# Side-chain replacements in a minibinder against a Paraburkholderia DUF59 protein

The target was a DUF59 domain-containing protein from Paraburkholderia, or possibly one domain of it: MPDRDDVRRALERVVDPCSIATGIGISLVDMGMVQSIEVNAGIVRVVLKLTSPVCWQGANIIERVENVVGELQGVTSVECVLDAQAQWMPQDMNPAAQQKLRSVRPLEVVR

The starting design was a 79-residue minibinder: QNRIQRARRLFYRFELLMARYMRTGDERIGRRADRLEREIRRLARSLGVSPRLIDRIFEDHSGMMNEDFYGALNIIENQ

The predicted pose of the binder on its target:
Amino acid sequence: MPDRDDVRRALERVVDPCSIATGIGISLVDMGMVQSIEVNAGIVRVVLKLTSPVCWQGANIIERVENVVGELQGVTSVECVLDAQAQWMPQDMNPAAQQKLRSVRPLEVVR
Amino acid sequence: QNRIQRARRLFYRFELLMARYMRTGDERIGRRADRLEREIRRLARSLGVSPRLIDRIFEDHSGMMNEDFYGALNIIENQ
């Protein structure tokens, strides 16, 4: 039977489409977009937050998540939903991923 | 610090206005977003965000504009 760790590992294969434009692909997990994962026998519920309220990729991300998680052995039902009230911040990212992003996309601040 | 938190709040509000403008085409919402953008630009510049980065955030339509803006504020806050 699948568990939360199996689902999380599968989600590490799903790239945030907005991060592709940076020249590096960053997973939903590393972007800090996965709010929760609930597994009850073969029934999986994934809650996401998007990096921006203007994101038009939400349906594509949901479809990709449901496909990837649905391919796991023992999964019979997947529901992926967006929490529209959640606000994403860069601090939600995996620190190593954020550091890598900053190295390839430097942010110019003057003193 | 108070100005950094204000910049974060104003930018998020700007994003919400832009999302609403894109959905509705309501020019009054667009004009409000423009006024808010001007306020955010002035505040960001005073906080130390470079003019080049400010232009990139608001004009180049990158998919990473909120990561850029909040990331820049995080750098400033940790100085």
């Amino acid at each position: 039977m699948p568990d939360r760790d199996d689902v999380r590992r599968a989600l590490e294969r799903v790239v945030d489409p907005c991060s592709i434009a940076t020249g590096i692909g960053i997973s939903l997990v590393d972007m800090g977009m996965v709010q929760s994962i609930e597994v009850n026998a073969g029934i999986v519920r994934v809650v996401l937050k998007l990096t921006s309220p203007v994101c038009w990729q939400g349906a594509n991300i949901i479809e990709r998540v449901e496909n990837v998680v649905g391919e796991l052995q023992g999964v019979t039902s997947v529901e992926c939903v967006l929490d529209a009230q959640a606000q994403w911040m860069p601090q939600d990212m995996n620190p190593a991923a954020q550091q890598k992003l900053r190295s390839v996309r430097p942010l110019e601040v003057v003193r | 610090q108070n100005r950094i938190q204000r910049a974060r709040r104003l930018f998020y509000r700007f994003e919400l206005l832009m999302a609403r403008y894109m959905r509705t085409g309501d020019e009054r919402i667009g004009r409000r977003a423009d006024r808010l953008e001007r306020e955010i630009r002035r505040l960001a510049r005073s906080l130390g965000v470079s003019p080049r980065l400010i232009d990139r955030i608001f004009e180049d339509h990158s998919g990473m504009m909120n990561e850029d803006f909040y990331g820049a504020l995080n750098i400033i806050e940790n100085q």

The target site comprised a loop around Ser52 and Pro53, a stretch from Gln87 to Arg102, and a tail running from Arg105 to Arg111. All structures and all judgments of binding were computed rather than measured. Each mutant was built on, and compared with, the best design so far, termed the reference.

## 1. E15Q+V49N

The E15Q+V49N form was predicted to perform far worse than the starting design. In the binder's first helix, Glu15 had hydrogen-bonded to target Ser52 and rested against Pro53, while loop residue Val49 only grazed target Glu108. The mutant could not be placed reliably, and neither replacement could be singled out.

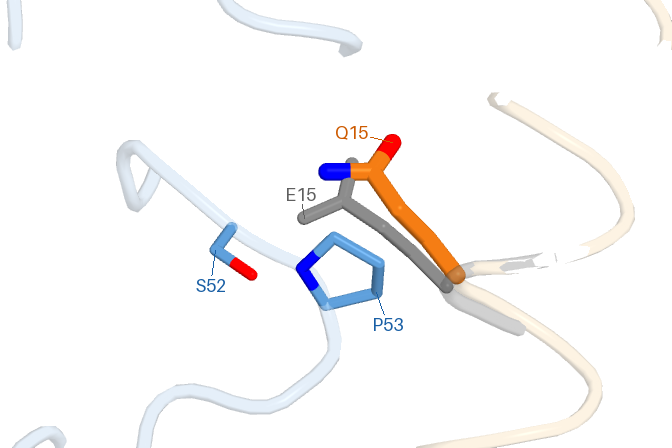
E15Q laid onto the reference pose near target Ser52 and Pro53, with the old side chain gray, the new one orange and target residues blue. Here and below, any dashes link polar atoms that lie close in one sampled model; the text counts only contacts that most of the models share.

## 2. A33V+S62D

A33V+S62D was predicted to improve binding, and the mutant became the reference. In a binder loop, Ser62 had hydrogen-bonded to target Arg105; Asp62 formed a salt bridge with it instead. Position 33, in helix 2, made no lasting target contact as either residue. The charge pairing was the more plausible cause, although the two replacements were not separated.

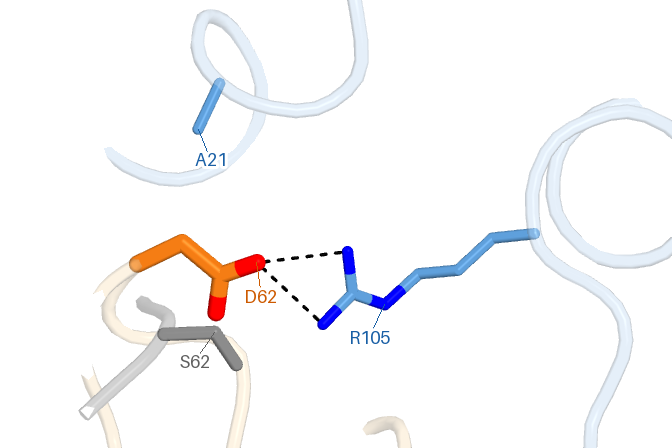
S62D beside target Ala21 and Arg105.

## 3. E15M+D68Y

E15M+D68Y was a large predicted setback. It removed two binder carboxylates: Glu15, the partner of target Ser52, and Asp68 in helix 4, which had formed a salt bridge with target Arg105 and lain against Leu107. No dependable pose emerged, and either loss could have been responsible.

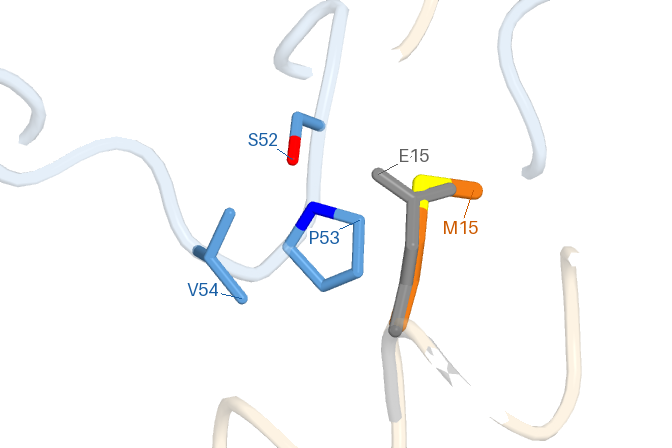
E15M laid onto the reference pose near target Ser52, Pro53 and Val54.

## 4. R56W+N66L

Incorporating R56W+N66L was expected to reduce affinity sharply. Arg56, in binder helix 3, had lain against target Arg105 despite their shared charge. Binder Asn66 had hydrogen-bonded to the backbone of target Thr51 and touched Ser52 and Trp88. Leucine cannot make that side-chain bond, but the mutant's placement was too uncertain to assign a cause.

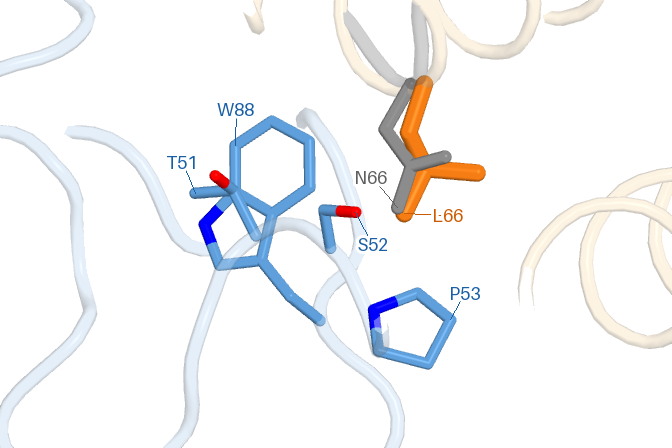
N66L with target Thr51, Ser52, Pro53 and Trp88.

## 5. G63F

The G63F form performed worse than the reference in the prediction. Binder Gly63, in the loop before helix 4, had only brushed target Cys18, and phenylalanine did no more. The contacts left the decline unexplained.

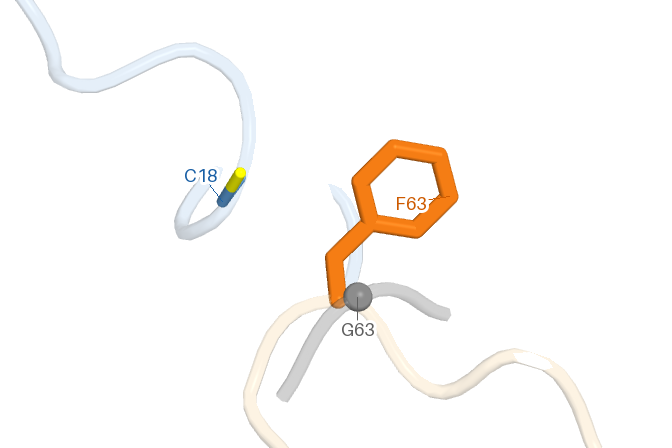
G63F near target Cys18.

## 6. Y70W

For Y70W, the predicted result was weaker binding. Tyr70, in binder helix 4, had packed against target Met89 and Pro90 and hydrogen-bonded to Gln87. Tryptophan touched all three but lost the bond, and binder Asn66 lost contact with target Trp88. The tyrosine hydroxyl thus seemed more useful than a larger ring.

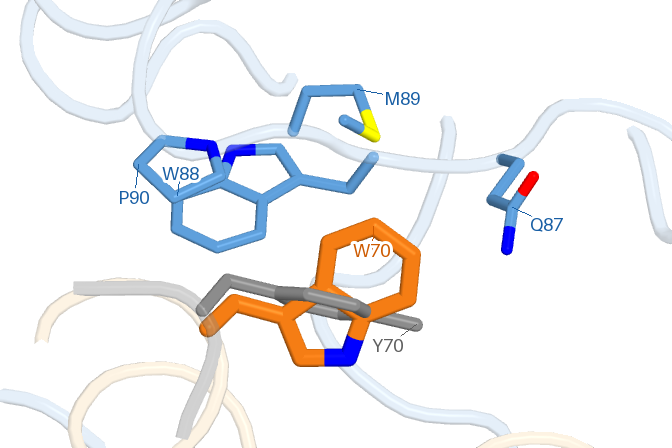
Y70W with target Gln87, Trp88, Met89 and Pro90.

## 7. G63A

G63A amounted to a large computed setback. Unlike glycine, the binder's new alanine packed against target Cys18, while binder Glu67 lost contact with target Met31. Since a methyl group fared even worse than a phenyl ring, bulk was a poor explanation. The loop may have needed the backbone freedom of glycine.

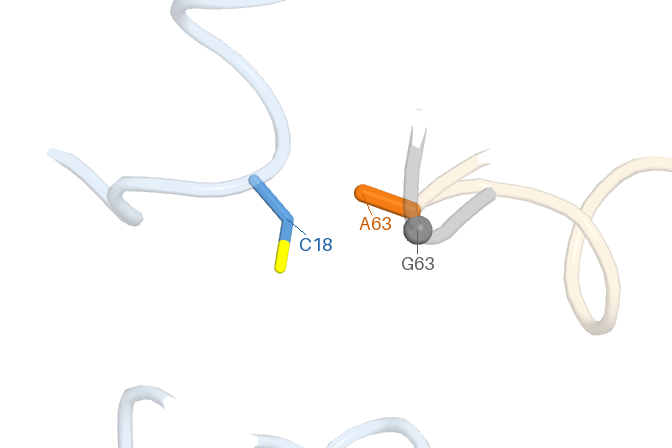
G63A near target Cys18.

## 8. E15L

Introducing E15L was predicted to reduce affinity. Leucine preserved the binder's packing against target Pro53 but could not hydrogen-bond to Ser52. This isolated replacement suggested that the carboxylate mattered, consistent with the earlier glutamine and methionine double mutants.

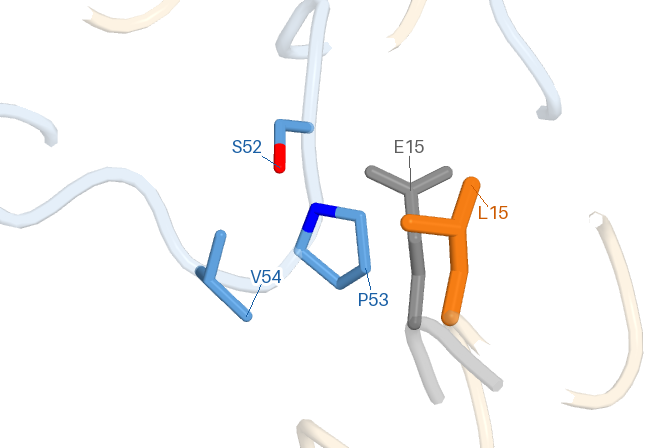
E15L with target Ser52, Pro53 and Val54.

## 9. D62H

The D62H form was computed to perform worse than the reference. Binder Asp62 had paired with target Arg105, whereas histidine found no stable partner. This supported the inference that a negative charge suited the position.

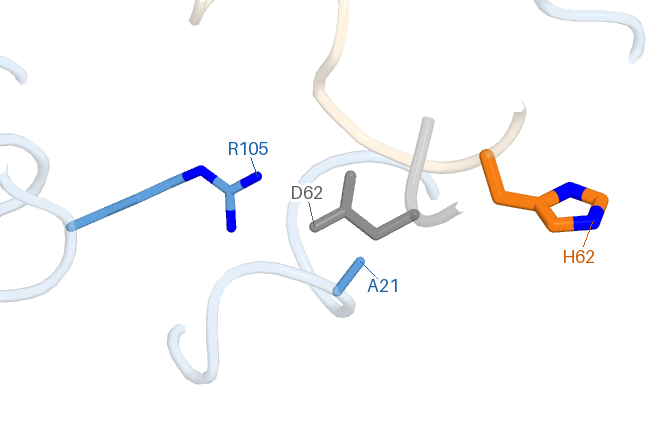
D62H beside target Ala21 and Arg105.

## 10. E67W

E67W was predicted to strengthen binding and was carried forward. Glu67, in binder helix 4, had lain against target Met31, Trp88 and Leu101, close to the like charge of Asp16. Tryptophan instead packed among target Pro90, Met93, Gln98, Leu101, Arg102, Arg105 and Leu107, and hydrogen-bonded to the Arg105 backbone.

Relief of repulsion and burial of a broad ring among largely aliphatic surfaces probably both contributed. These gains apparently outweighed small losses nearby, such as the contact between binder Met64 and target Leu101.

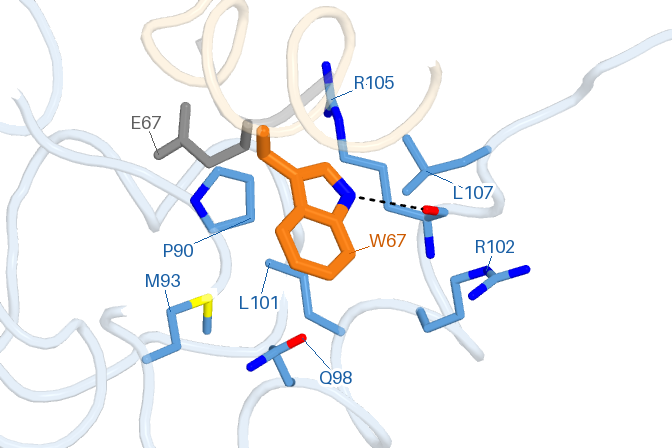
E67W among target Pro90, Met93, Gln98, Leu101, Arg102, Arg105 and Leu107.

## 11. S50E+M64K

In the model, S50E+M64K was a severe setback. Binder loop residue Ser50 had hydrogen-bonded to target Glu108 through both backbone and side chain. Glutamate kept the backbone pairing and reached Val109 and Val110, but brought a like charge close to Glu108. In binder helix 4, Lys64 retained methionine's contacts with target Thr22 and Arg105 and added Cys18, yet placed a cation beside that arginine. Either charge mismatch could have been costly.

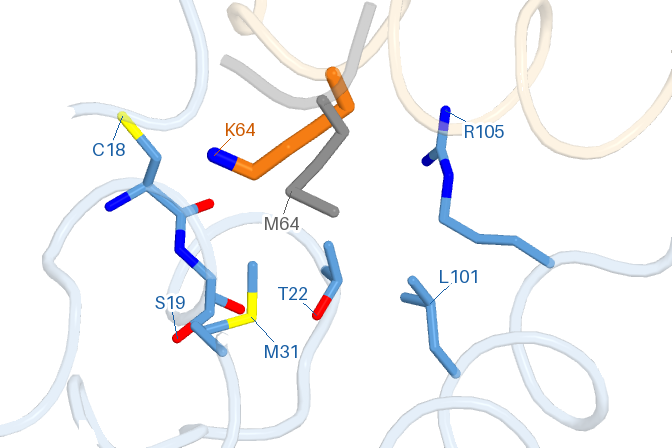
M64K with target Cys18, Ser19, Thr22, Met31, Leu101 and Arg105.

## 12. S50R

Incorporating S50R was expected to boost affinity, and this mutant became the reference. Arginine gave up serine's side-chain hydrogen bonds but kept the backbone pairing with target Glu108 and extended along Val109 and Val110. Its charge may have suited Glu108, although no salt bridge formed, and binder Arg52 lost its own bridge to that residue. Elsewhere, binder Met18 and Met65 met target Pro53, and binder Asp60 hydrogen-bonded to target Ser52, so the benefit may have been partly indirect.

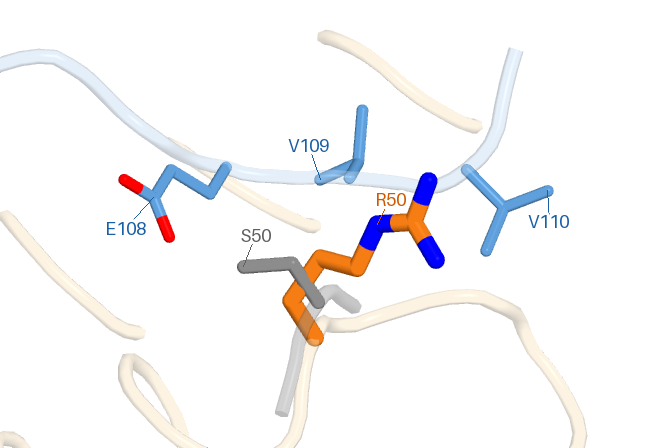
S50R along target Glu108, Val109 and Val110.

## 13. L53F+D68K

The L53F+D68K form was predicted to perform far worse than the reference. Leu53, in binder helix 3, had rested on target Leu107 and Glu108, and binder Asp68 had paired with target Arg105. Lysine would be expected to repel that arginine, and phenylalanine might crowd the tail, but without a credible pose neither explanation could be checked.

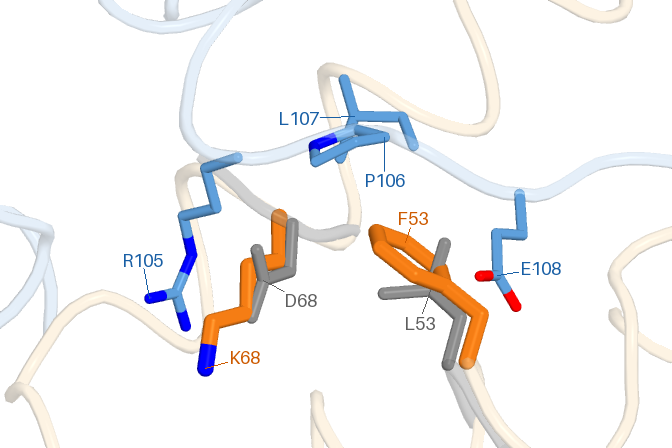
L53F+D68K laid onto the reference pose near target Arg105, Pro106, Leu107 and Glu108.

## 14. R50Y

R50Y was expected to weaken binding. Like arginine, tyrosine paired with the backbone of target Glu108 and packed along Glu108 to Val110, but binder Asp60 lost its bond to target Ser52. Glutamate, arginine and tyrosine had all reached the same tail residues, which suggested that positive charge, more than reach, distinguished arginine.

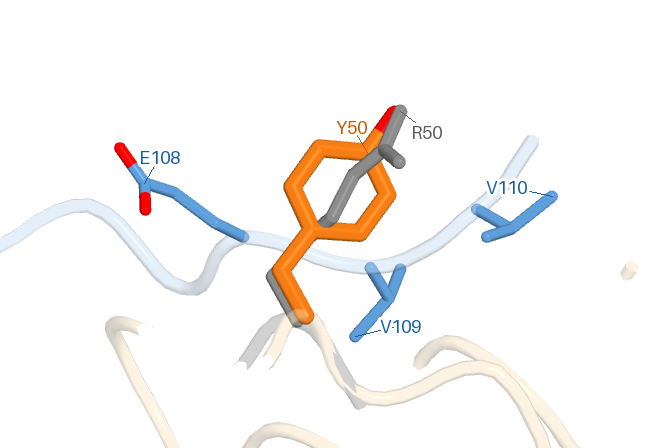
R50Y along target Glu108, Val109 and Val110.

## 15. I76V

I76V was a neutral change in the prediction, and the reference was retained. Near the end of binder helix 4, both isoleucine and valine packed against target Val109. The extra carbon of isoleucine appeared dispensable.

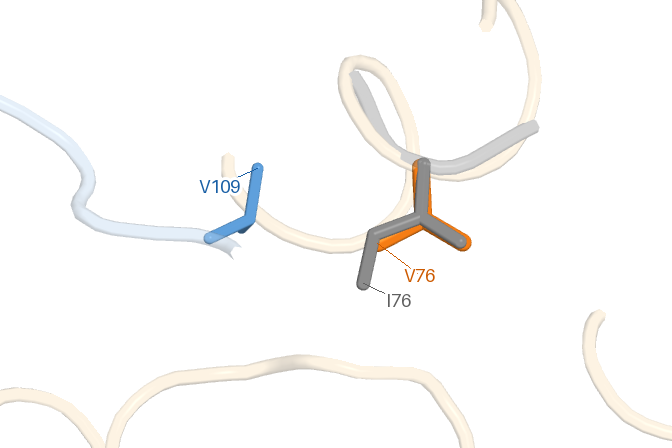
I76V against target Val109.

## 16. W67I+D68Y

Introducing W67I+D68Y was expected to reduce affinity greatly. It removed both the binder ring lodged between target Trp88 and Leu107 and the adjacent salt bridge to target Arg105, and the pose became uncertain. Every mutant lacking Asp68 had fared badly, but each carried another replacement as well.

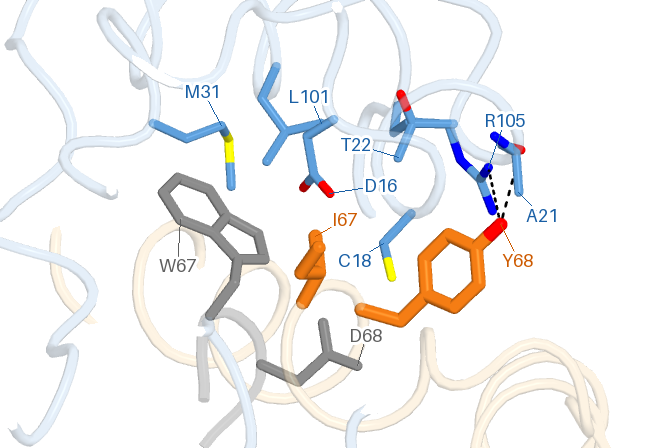
W67I+D68Y with target Asp16, Cys18, Ala21, Thr22, Met31, Leu101 and Arg105.

## 17. L16E

The L16E form was modelled as performing worse than the reference. Leu16, in binder helix 1, had packed against target Gln85, whereas glutamate held no lasting contact. Binder Tyr12 also lost its hydrogen bond to the Gln85 backbone, and binder Met18 left target Pro53. The nonpolar side chain may have helped to seat this helix.

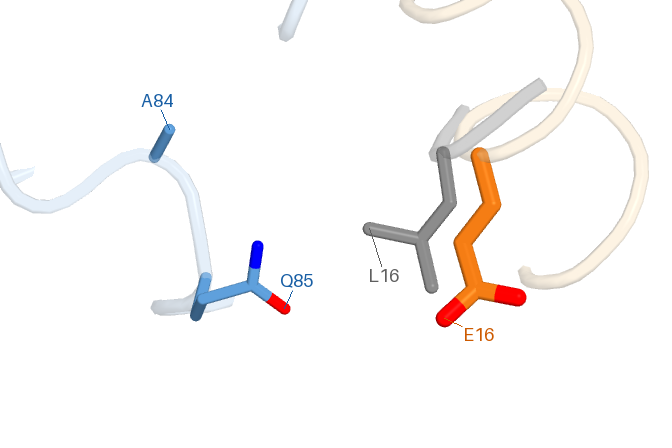
L16E near target Ala84 and Gln85.

## The resulting design and the target's preferences

The best design, A33V+S50R+S62D+E67W, had the sequence: QNRIQRARRLFYRFELLMARYMRTGDERIGRRVDRLEREIRRLARSLGVRPRLIDRIFEDHDGMMNWDFYGALNIIENQ

It was predicted to bind far better than the starting design, and its interface was modelled with confidence.

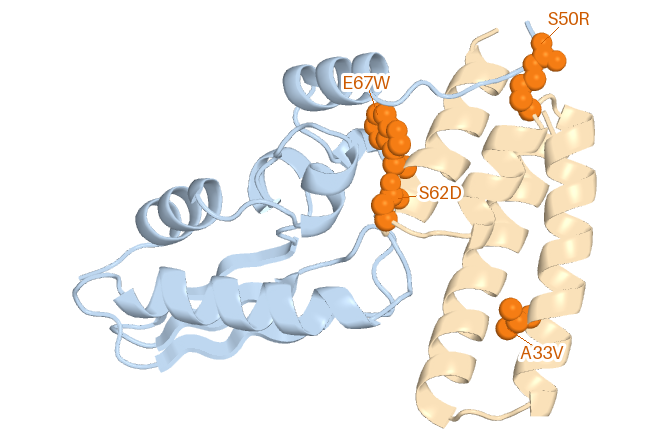
The whole final complex, with the target pale blue, the binder pale orange and side chains that differ from the start as orange spheres.

The predictions favored an interface centered on binder helix 4. Trp67 supplied a large aromatic group for the surface lined by target Pro90, Met93, Leu101 and Leu107, and binder Tyr70 combined ring packing with a hydrogen bond to target Gln87. Binder Asp62 and Asp68 offered negative charges to target Arg105, although Asp68 was never tested alone. Along the target's tail, the models favored backbone pairing through binder Gly48 and Arg50, a long cationic side chain at position 50, and aliphatic packing at position 76, where isoleucine and valine served about equally.

The predictions also favored keeping binder Gly63, Glu15 and Leu16. They argued against any side chain at position 63, loss of the acid at 15 or 62, and an acid at 16 or 67. More tentatively, they disfavored new like charges beside target Arg105 or Glu108.